# Editing a nanobody against a Methylobacterium DUF2958 protein

The site on this target, a DUF2958 domain-containing protein from Methylobacterium, posed a mixed chemical problem. A binder had to cover aromatic and aliphatic side chains while replacing the water around nearby charges and exposed backbone. All structures and binding effects described here were computed, not measured.

Target sequence: MRGTLIYPHERKALEANGLTAVRRRQTDFAPVVRLWFQTSPLSWLLTHTLPENGDMAYGLAVQGGSEPSYELGYWSLAAFESFNQGDPRTGIISSSVFQVHAPLSSYIRALVRRRVWGY

Starting nanobody: EVQLVESGGGTVQPGGSLRLSCEVSGTTENFLSTGWDRQAPGKQRELVATIYTDGSTYYADSVKGRFAISRDKDKNTVYLEMNNLKPEDTAVYYCDVVRFNLRAITRIISWGQGTQVTVSS

This is the structural model for those sequences.
């Protein structure tokens, strides 16, 4: 069990990817951290933050179910961290260390091929 | 927009049973859970039971072992089976639906109009 939703070293990795994205015009990084609901098939794979706004993280949102969908976009890290208010109705957003170093695009291709929920 | 219609309330004697139903219609995008709240006169609304998207459940301590929540996905209906009812269970019972705002990373809770449950001799 992780004591912090997004650890400082993960924050630094997101930031470093963000600087690389601007410098090298590259945005297809391996995910740094995965966020997910414990009780819902909804998760996020986050790759980098904006250099001008380190609170806004780019990634892939995956909504599981019988017909899965996904969305690319930016989300506030502060909003994720503030979400867990202990209200049983909502469930809890958790995080996991991301061990596989495939670029984000490979996860999109896998979702299209398998129709499988991410977690 | 989500519409919630509760039914099954009524008056029963202590120790009796009731089954509440909540039919959910409308937009259920980014659904997290469905559940039941209750509000007795002069008291704050309290959570009674919740069933999450994965089928797991949560119960308030005051109803554990007596109440059971379930869902029929085909009918978009959530049930609350209430057994061994006590006078302190007297309240208006509200169905709730919790959705997730993916853009803002916030929750949206919708409630029905409520159904009265009265436990008295």
């Amino acid at each position: 069990m992780r004591g912090t939703l997004i650890y400082p070293h993960e924050r630094k990795a997101l930031e470093a990817n963000g600087l690389t994205a601007v410098r090298r015009r590259q945005t297809d990084f391996a995910p740094v951290v995965r966020l997910w609901f414990q009780t819902s098939p909804l998760s996020w794979l986050l790759t980098h933050t904006l250099p001008e706004n380190g609170d806004m993280a780019y990634g892939l949102a995956v909504q599981g179910g019988s017909e899965p969908s996904y969305e690319l976009g930016y989300w506030s890290l502060a909003a994720f961290e503030s979400f867990n208010q202990g209200d049983p109705r909502t469930g809890i957003i958790s995080s996991s260390v991301f061990q596989v170093h495939a670029p984000l695009s490979s996860y999109i291709r896998a979702l299209v091929r398998r129709r499988v929920w991410g977690y | 927009e989500v519409q919630l219609v509760e039914s099954g309330g009524g008056t029963v004697q202590p120790g009796g049973s009731l089954r509440l139903s909540c039919e959910v219609s409308g937009t259920t995008e980014n659904f997290l859970s469905t559940g039941w709240d209750r509000q007795a006169p002069g008291k704050q609304r309290e959570l009674v039971a919740t069933i999450y998207t994965d089928g797991s459940t949560y119960y308030a301590d005051s109803v554990k072992g007596r109440f059971a929540i379930s869902r029929d996905k085909d009918k978009n209906t959530v049930y609350l089976e209430m057994n061994n009812l006590k006078p302190e269970d007297t309240a208006v019972y509200y169905c709730d639906v919790v959705r997730f705002n993916l853009r803002a990373i916030t929750r949206i809770i919708s409630w029905g109009q409520g159904t009265q449950v009265t436990v008295s001799s």

Numbering is sequential along each chain and follows no antibody scheme. Initially, the nanobody's third binding loop, CDR3, covered a hydrophobic patch around target F37, W44 and F83. CDR2 lay against target T39–P41 and P88, while binder S33, D37 and D96 engaged target R89. Every edit was made to the best nanobody so far, called the reference.

## Trial 1: L32I+Y52L

Binder L32 in CDR1 touched target F37 and T90. Binder Y52 in CDR2 lay against target T39 and P88, hydrogen-bonding to the proline's backbone. The variant was predicted to bind worse.

I32 kept its partners, but L52 reached only target T39, and binder S33 and D37 lost their bonds to target R89. Those losses may explain the result, though neither edit was isolated.

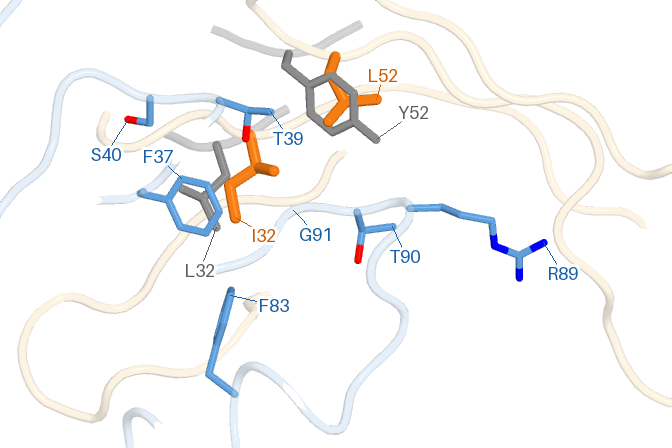
L32I+Y52L near target F37, T39, R89 and T90, with old side chains gray, new ones orange and target residues blue. Each close-up shows one of several predicted models, with close polar atoms joined by dashes; the discussion ignores those that don't recur across predictions.

## Trial 2: D54Q

Binder D54 in CDR2 touched target T39 and shared a backbone-to-backbone hydrogen bond with it. Predicted binding was about the same, and the reference stayed.

Q54 still touched target T39 but bonded to the backbone of target Q38, suggesting that the negative charge was dispensable.

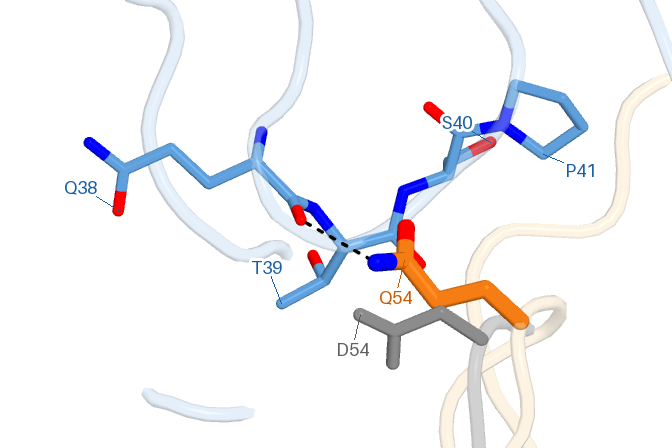
D54Q beside target Q38, T39, S40 and P41.

## Trial 3: Y52I

Isoleucine replaced the tyrosine spanning target T39 and P88. Computed binding went down.

I52 touched target R89 instead, and binder S33 and D37 again lost their bonds to that residue. A short, branched side chain without a hydroxyl probably held this region less well.

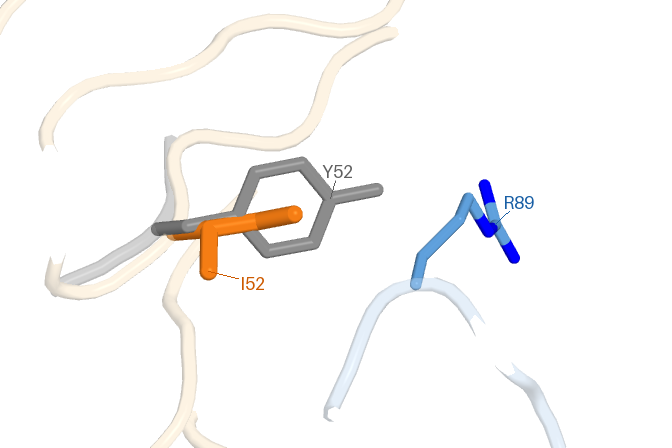
Y52I beside target R89, with the old binder laid onto the new pose.

## Trial 4: Y58F

Binder Y58 in CDR2 rested against target P88. Removing its hydroxyl left predicted binding essentially unchanged, and the edit was not kept.

F58 retained the proline contact, so the ring seemed sufficient.

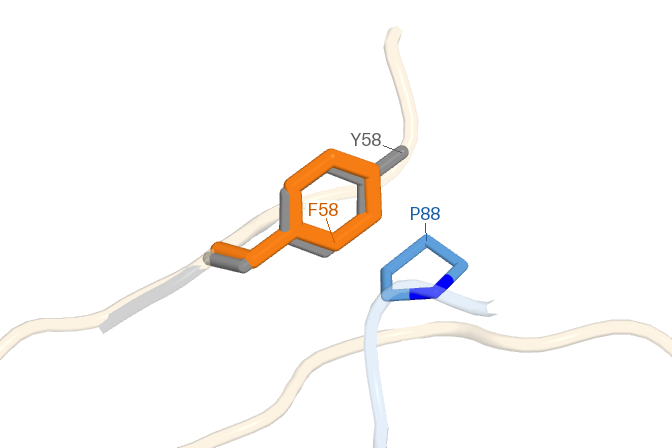
Y58F beside target P88.

## Trial 5: S56Y+Y58F

In CDR2, S56 only grazed target T39, while Y58 met target P88. The pair was predicted to impair binding.

Y56 found no lasting partner, F58 kept its contact, and binder R103 gained a salt bridge to target E71. Since Y58F alone was neutral, S56Y was the likely cause, although the contacts did not show why.

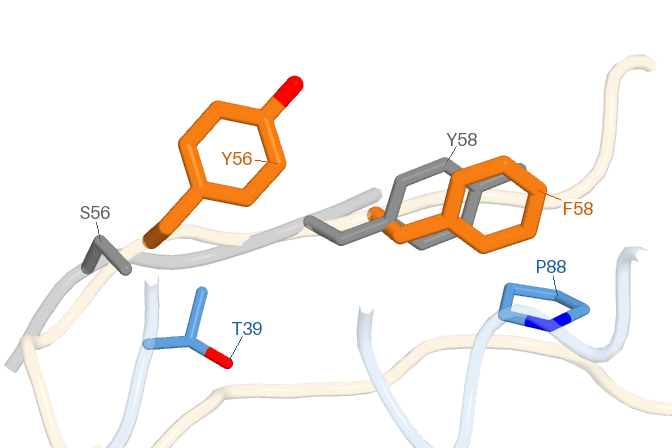
S56Y+Y58F near target T39 and P88.

## Trial 6: D54T+F100W

Binder D54 bonded to target T39, and F100 in CDR3 sat among target F37, L42, W44 and F83. Predicted binding was much weaker.

The complex could not be modelled reliably, leaving the new contacts unknown. Tryptophan may have overfilled the hydrophobic patch, but D54T could also have contributed.

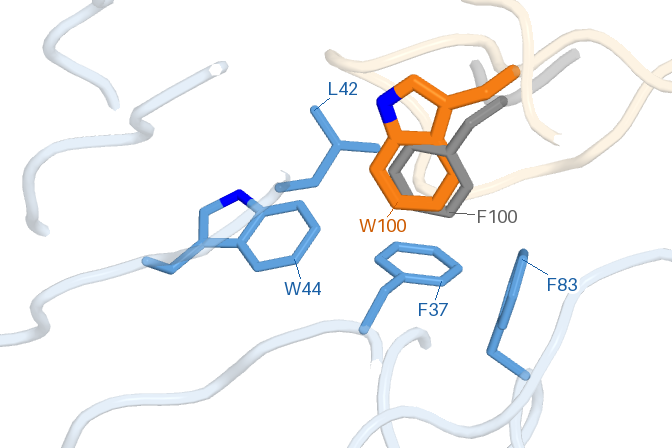
F100W with target F37, L42, W44 and F83.

## Trial 7: S33E+I105L

Binder S33 in CDR1 hydrogen-bonded to the backbone of target R89. I105 in CDR3 lay among target W44, W75, A79, F80 and F83. Together, the edits were expected to hurt binding greatly.

E33 touched target T90 but lacked the hydrogen bond, L105 missed target F83, and binder D37 lost its salt bridge. Either a larger, charged residue at 33 or altered branching at 105 might have spoiled the fit.

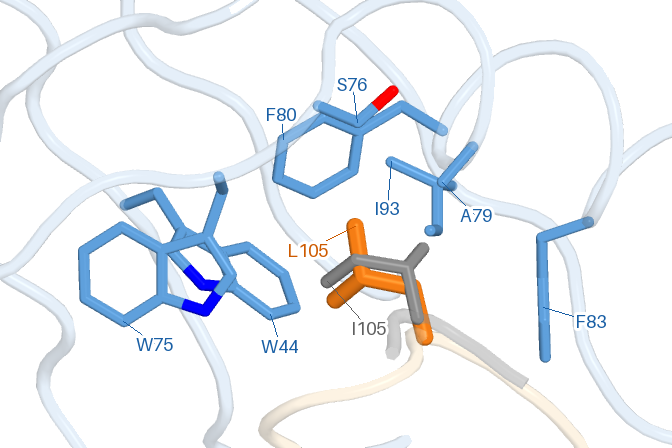
I105L among target W44, W75, A79, F80 and F83.

## Trial 8: N30Y

Binder N30 in CDR1 made only glancing contact with target Q63. The edit was predicted to improve binding, and this design became the reference.

Y30 lay against target L42 and Q63, and binder L102 gained packing with target W75. The larger ring probably extended coverage to surface that asparagine could scarcely reach.

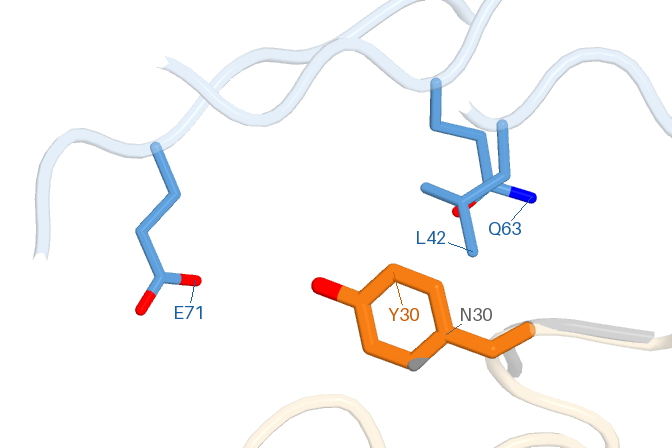
N30Y near target L42, Q63 and E71.

## Trial 9: T34M+R107P

Binder T34 in CDR1 had no persistent target contact. R107 in CDR3 formed a salt bridge with target D87 and touched target T90. Computed binding went up, and both edits entered the reference.

M34 likewise had no steady partner, while P107 gave up the salt bridge and rested against target F83 and T90. Proline may have stiffened the loop or relieved repulsion, since the arginine had started near target R89. An indirect contribution from M34 remained possible.

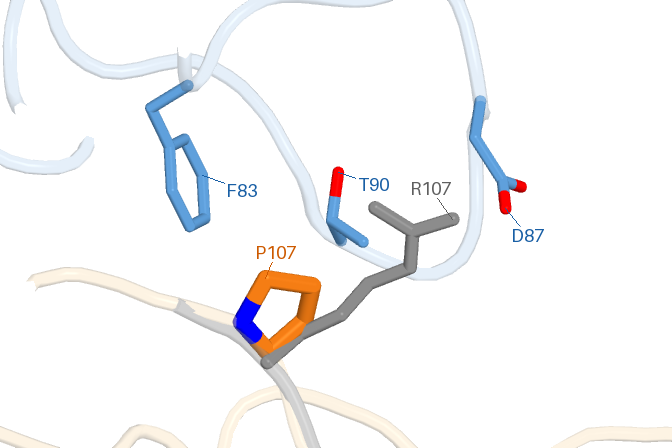
R107P near target F83, D87 and T90.

## Trial 10: T53V+D54Q

In this reference, binder T53 and D54 both made backbone hydrogen bonds to target T39, and T53 also touched target S40 and P41. Predicted binding hardly moved, so the reference stood.

V53 touched only target S40, and Q54 only target T39. The backbone bonds disappeared, suggesting that they contributed little net benefit.

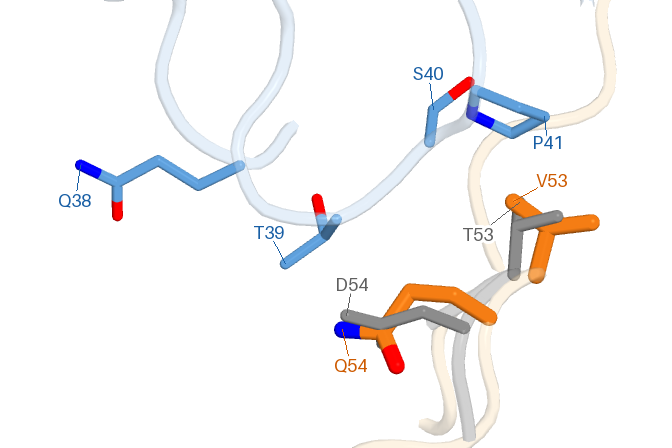
T53V+D54Q along target Q38, T39, S40 and P41.

## Trial 11: Y30N+P107R

These edits restored starting residues where binder Y30 touched target L42 and Q63, and binder P107 touched target F83 and T90. The design was predicted to bind far worse.

N30 hydrogen-bonded to target Q63, while R107 bonded to target Q85 and regained its salt bridge with target D87. Such polar contacts compete with water and apparently could not replace the lost packing. M34 was still present, so it did not sustain the predicted gains alone.

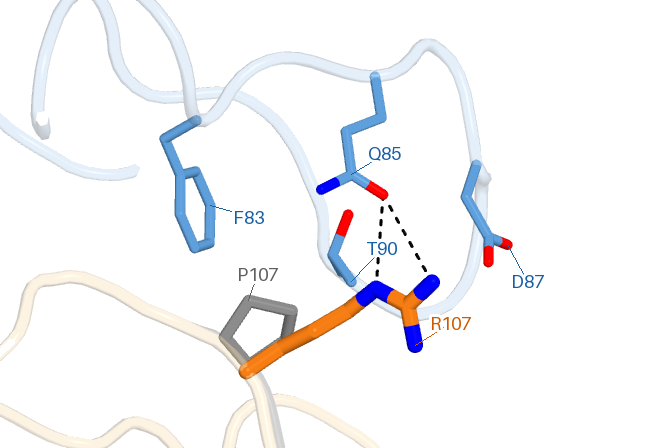
P107R near target F83, Q85, D87 and T90.

## Trial 12: T53W+D96K

Binder T53 lay along target T39–P41, and D96 in CDR3 formed a salt bridge with target R89. Computed binding fell sharply.

W53 still touched target S40 and P41, but K96 had no stable partner, and binder S33 and D37 lost their bonds to target R89. Reversing a charge beside that arginine was a plausible cause, though the tryptophan's bulk was not tested separately.

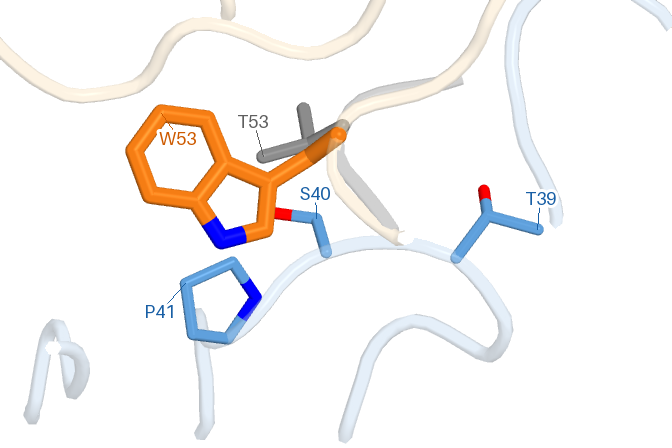
T53W beside target T39, S40 and P41.

## Trial 13: T53P

Proline replaced the threonine that bonded to target T39 and touched target S40 and P41. The variant was predicted to bind about equally well and was not adopted.

P53 kept the packing without the backbone bond, again suggesting a tolerant position. Elsewhere, binder S33 gained packing with target R89, and binder I105 lost touch with target F83.

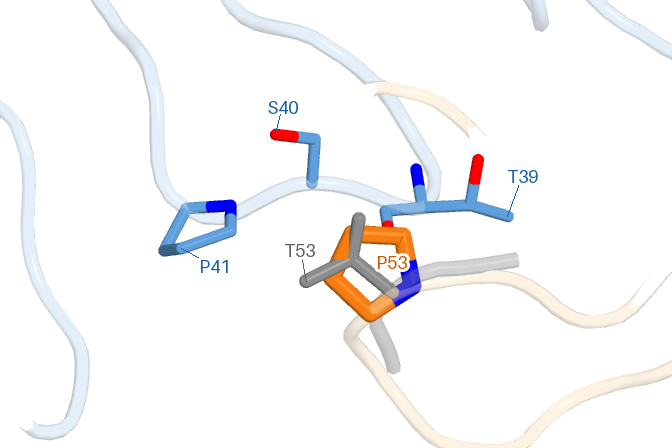
T53P beside target T39, S40 and P41.

## Trial 14: Y52S+Y58M

Both binder tyrosines contacted target P88, with Y52 also reaching target T39. Replacing them was predicted to impair binding severely.

S52 touched only target T39, M58 merely brushed target P88, and binder framework residue L47 lost contact with target P88 and R89. Removing both rings probably left the proline poorly covered.

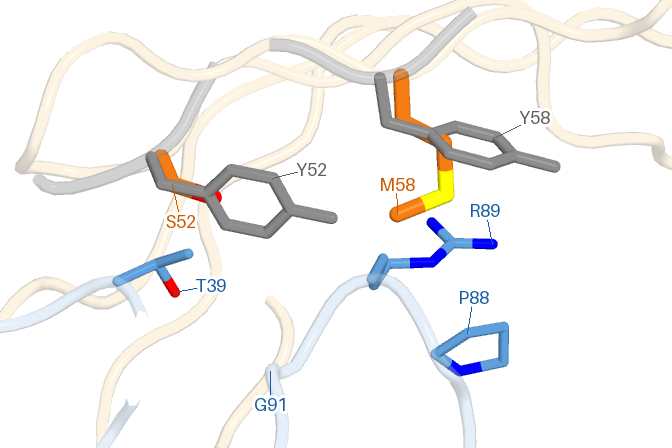
Y52S+Y58M near target T39, P88 and R89.

## Trial 15: I105W

Binder I105 occupied the patch formed by target W44, W75, A79, F80 and F83. With tryptophan there, predicted binding was far weaker.

No trustworthy arrangement of the complex emerged. The large indole ring was probably too bulky for a space that had accommodated isoleucine.

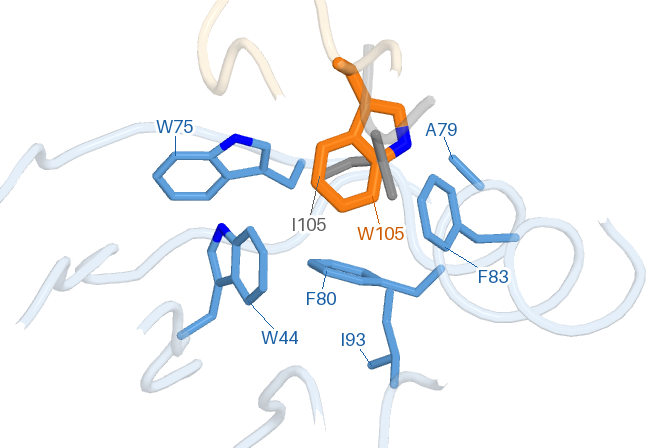
I105W with target W44, W75, A79, F80 and F83.

## Trial 16: Y52L+Y58F

These edits changed the tyrosines flanking target P88, including Y52, which bonded to its backbone. Computed binding stayed roughly level, and the reference was retained.

L52 touched only target T39, but F58 stayed against target P88, and binder T50 gained contact with target P88 and R89. Unlike in trials 1 and 3, the bonds to target R89 survived. Y52 thus seemed replaceable when its neighbours maintained the surrounding contacts.

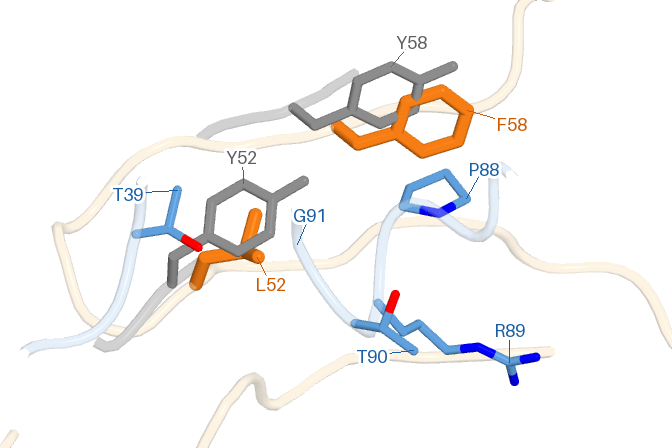
Y52L+Y58F near target T39, P88, R89 and T90.

## Trial 17: T53P+F100L

Binder T53 bordered target T39–P41, while binder F100 contacted target F37, L42, W44 and F83. Predicted binding was stronger, and both edits were carried forward.

P53 behaved as in trial 13, and L100 kept target F37, W44 and F83 but no longer reached L42. Because T53P alone was neutral on the same reference, F100L probably supplied the gain, alone or in concert with the proline. Leucine may have fitted with less strain, though the contacts themselves did not explain the improvement.

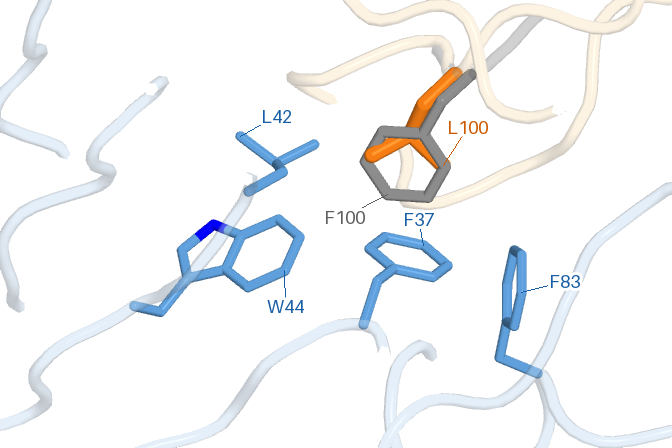
F100L among target F37, L42, W44 and F83.

## The final design and what the predictions favored

The best design came from trial 17 and carried N30Y+T34M+T53P+F100L+R107P. It was predicted to bind far better than the start, with a confidently modelled interface.

Final nanobody: EVQLVESGGGTVQPGGSLRLSCEVSGTTEYFLSMGWDRQAPGKQRELVATIYPDGSTYYADSVKGRFAISRDKDKNTVYLEMNNLKPEDTAVYYCDVVRLNLRAITPIISWGQGTQVTVSS

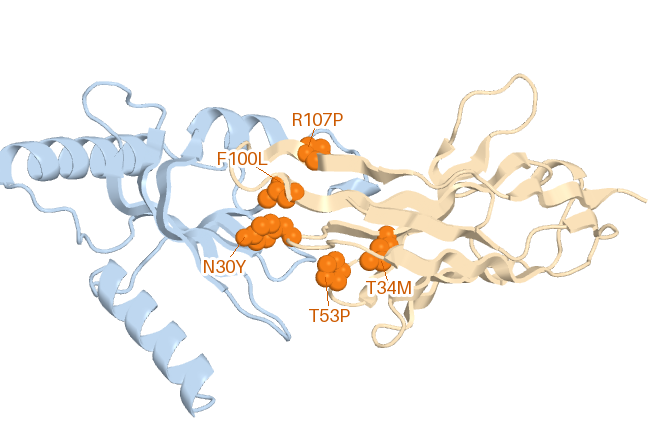
The whole final complex, with the target pale blue, the binder pale orange and side chains that differ from the start as orange spheres.

The predictions favored medium-sized aliphatic side chains over the patch around target W44, supplied by binder L100, L102 and I105. At its edges, they favored tyrosine at binder position 30, against target L42 and Q63, and proline at 107, tested only alongside M34.

Around target P88 and R89, the favored designs kept an aromatic ring at binder position 58, packing from binder L47 and Y52, a small hydrogen-bonding residue at 33, and acids at 37 and 96. Of those acids, only D37 showed a salt bridge in the final model. Binder positions 53 and 54 accepted several chemistries.

The predictions argued most directly against tryptophan at binder position 105 and, less strongly, isoleucine at 52 or tyrosine at 56. Paired edits also suggested avoiding tryptophan at 100, glutamate at 33, lysine at 96, and the loss of both rings beside target P88.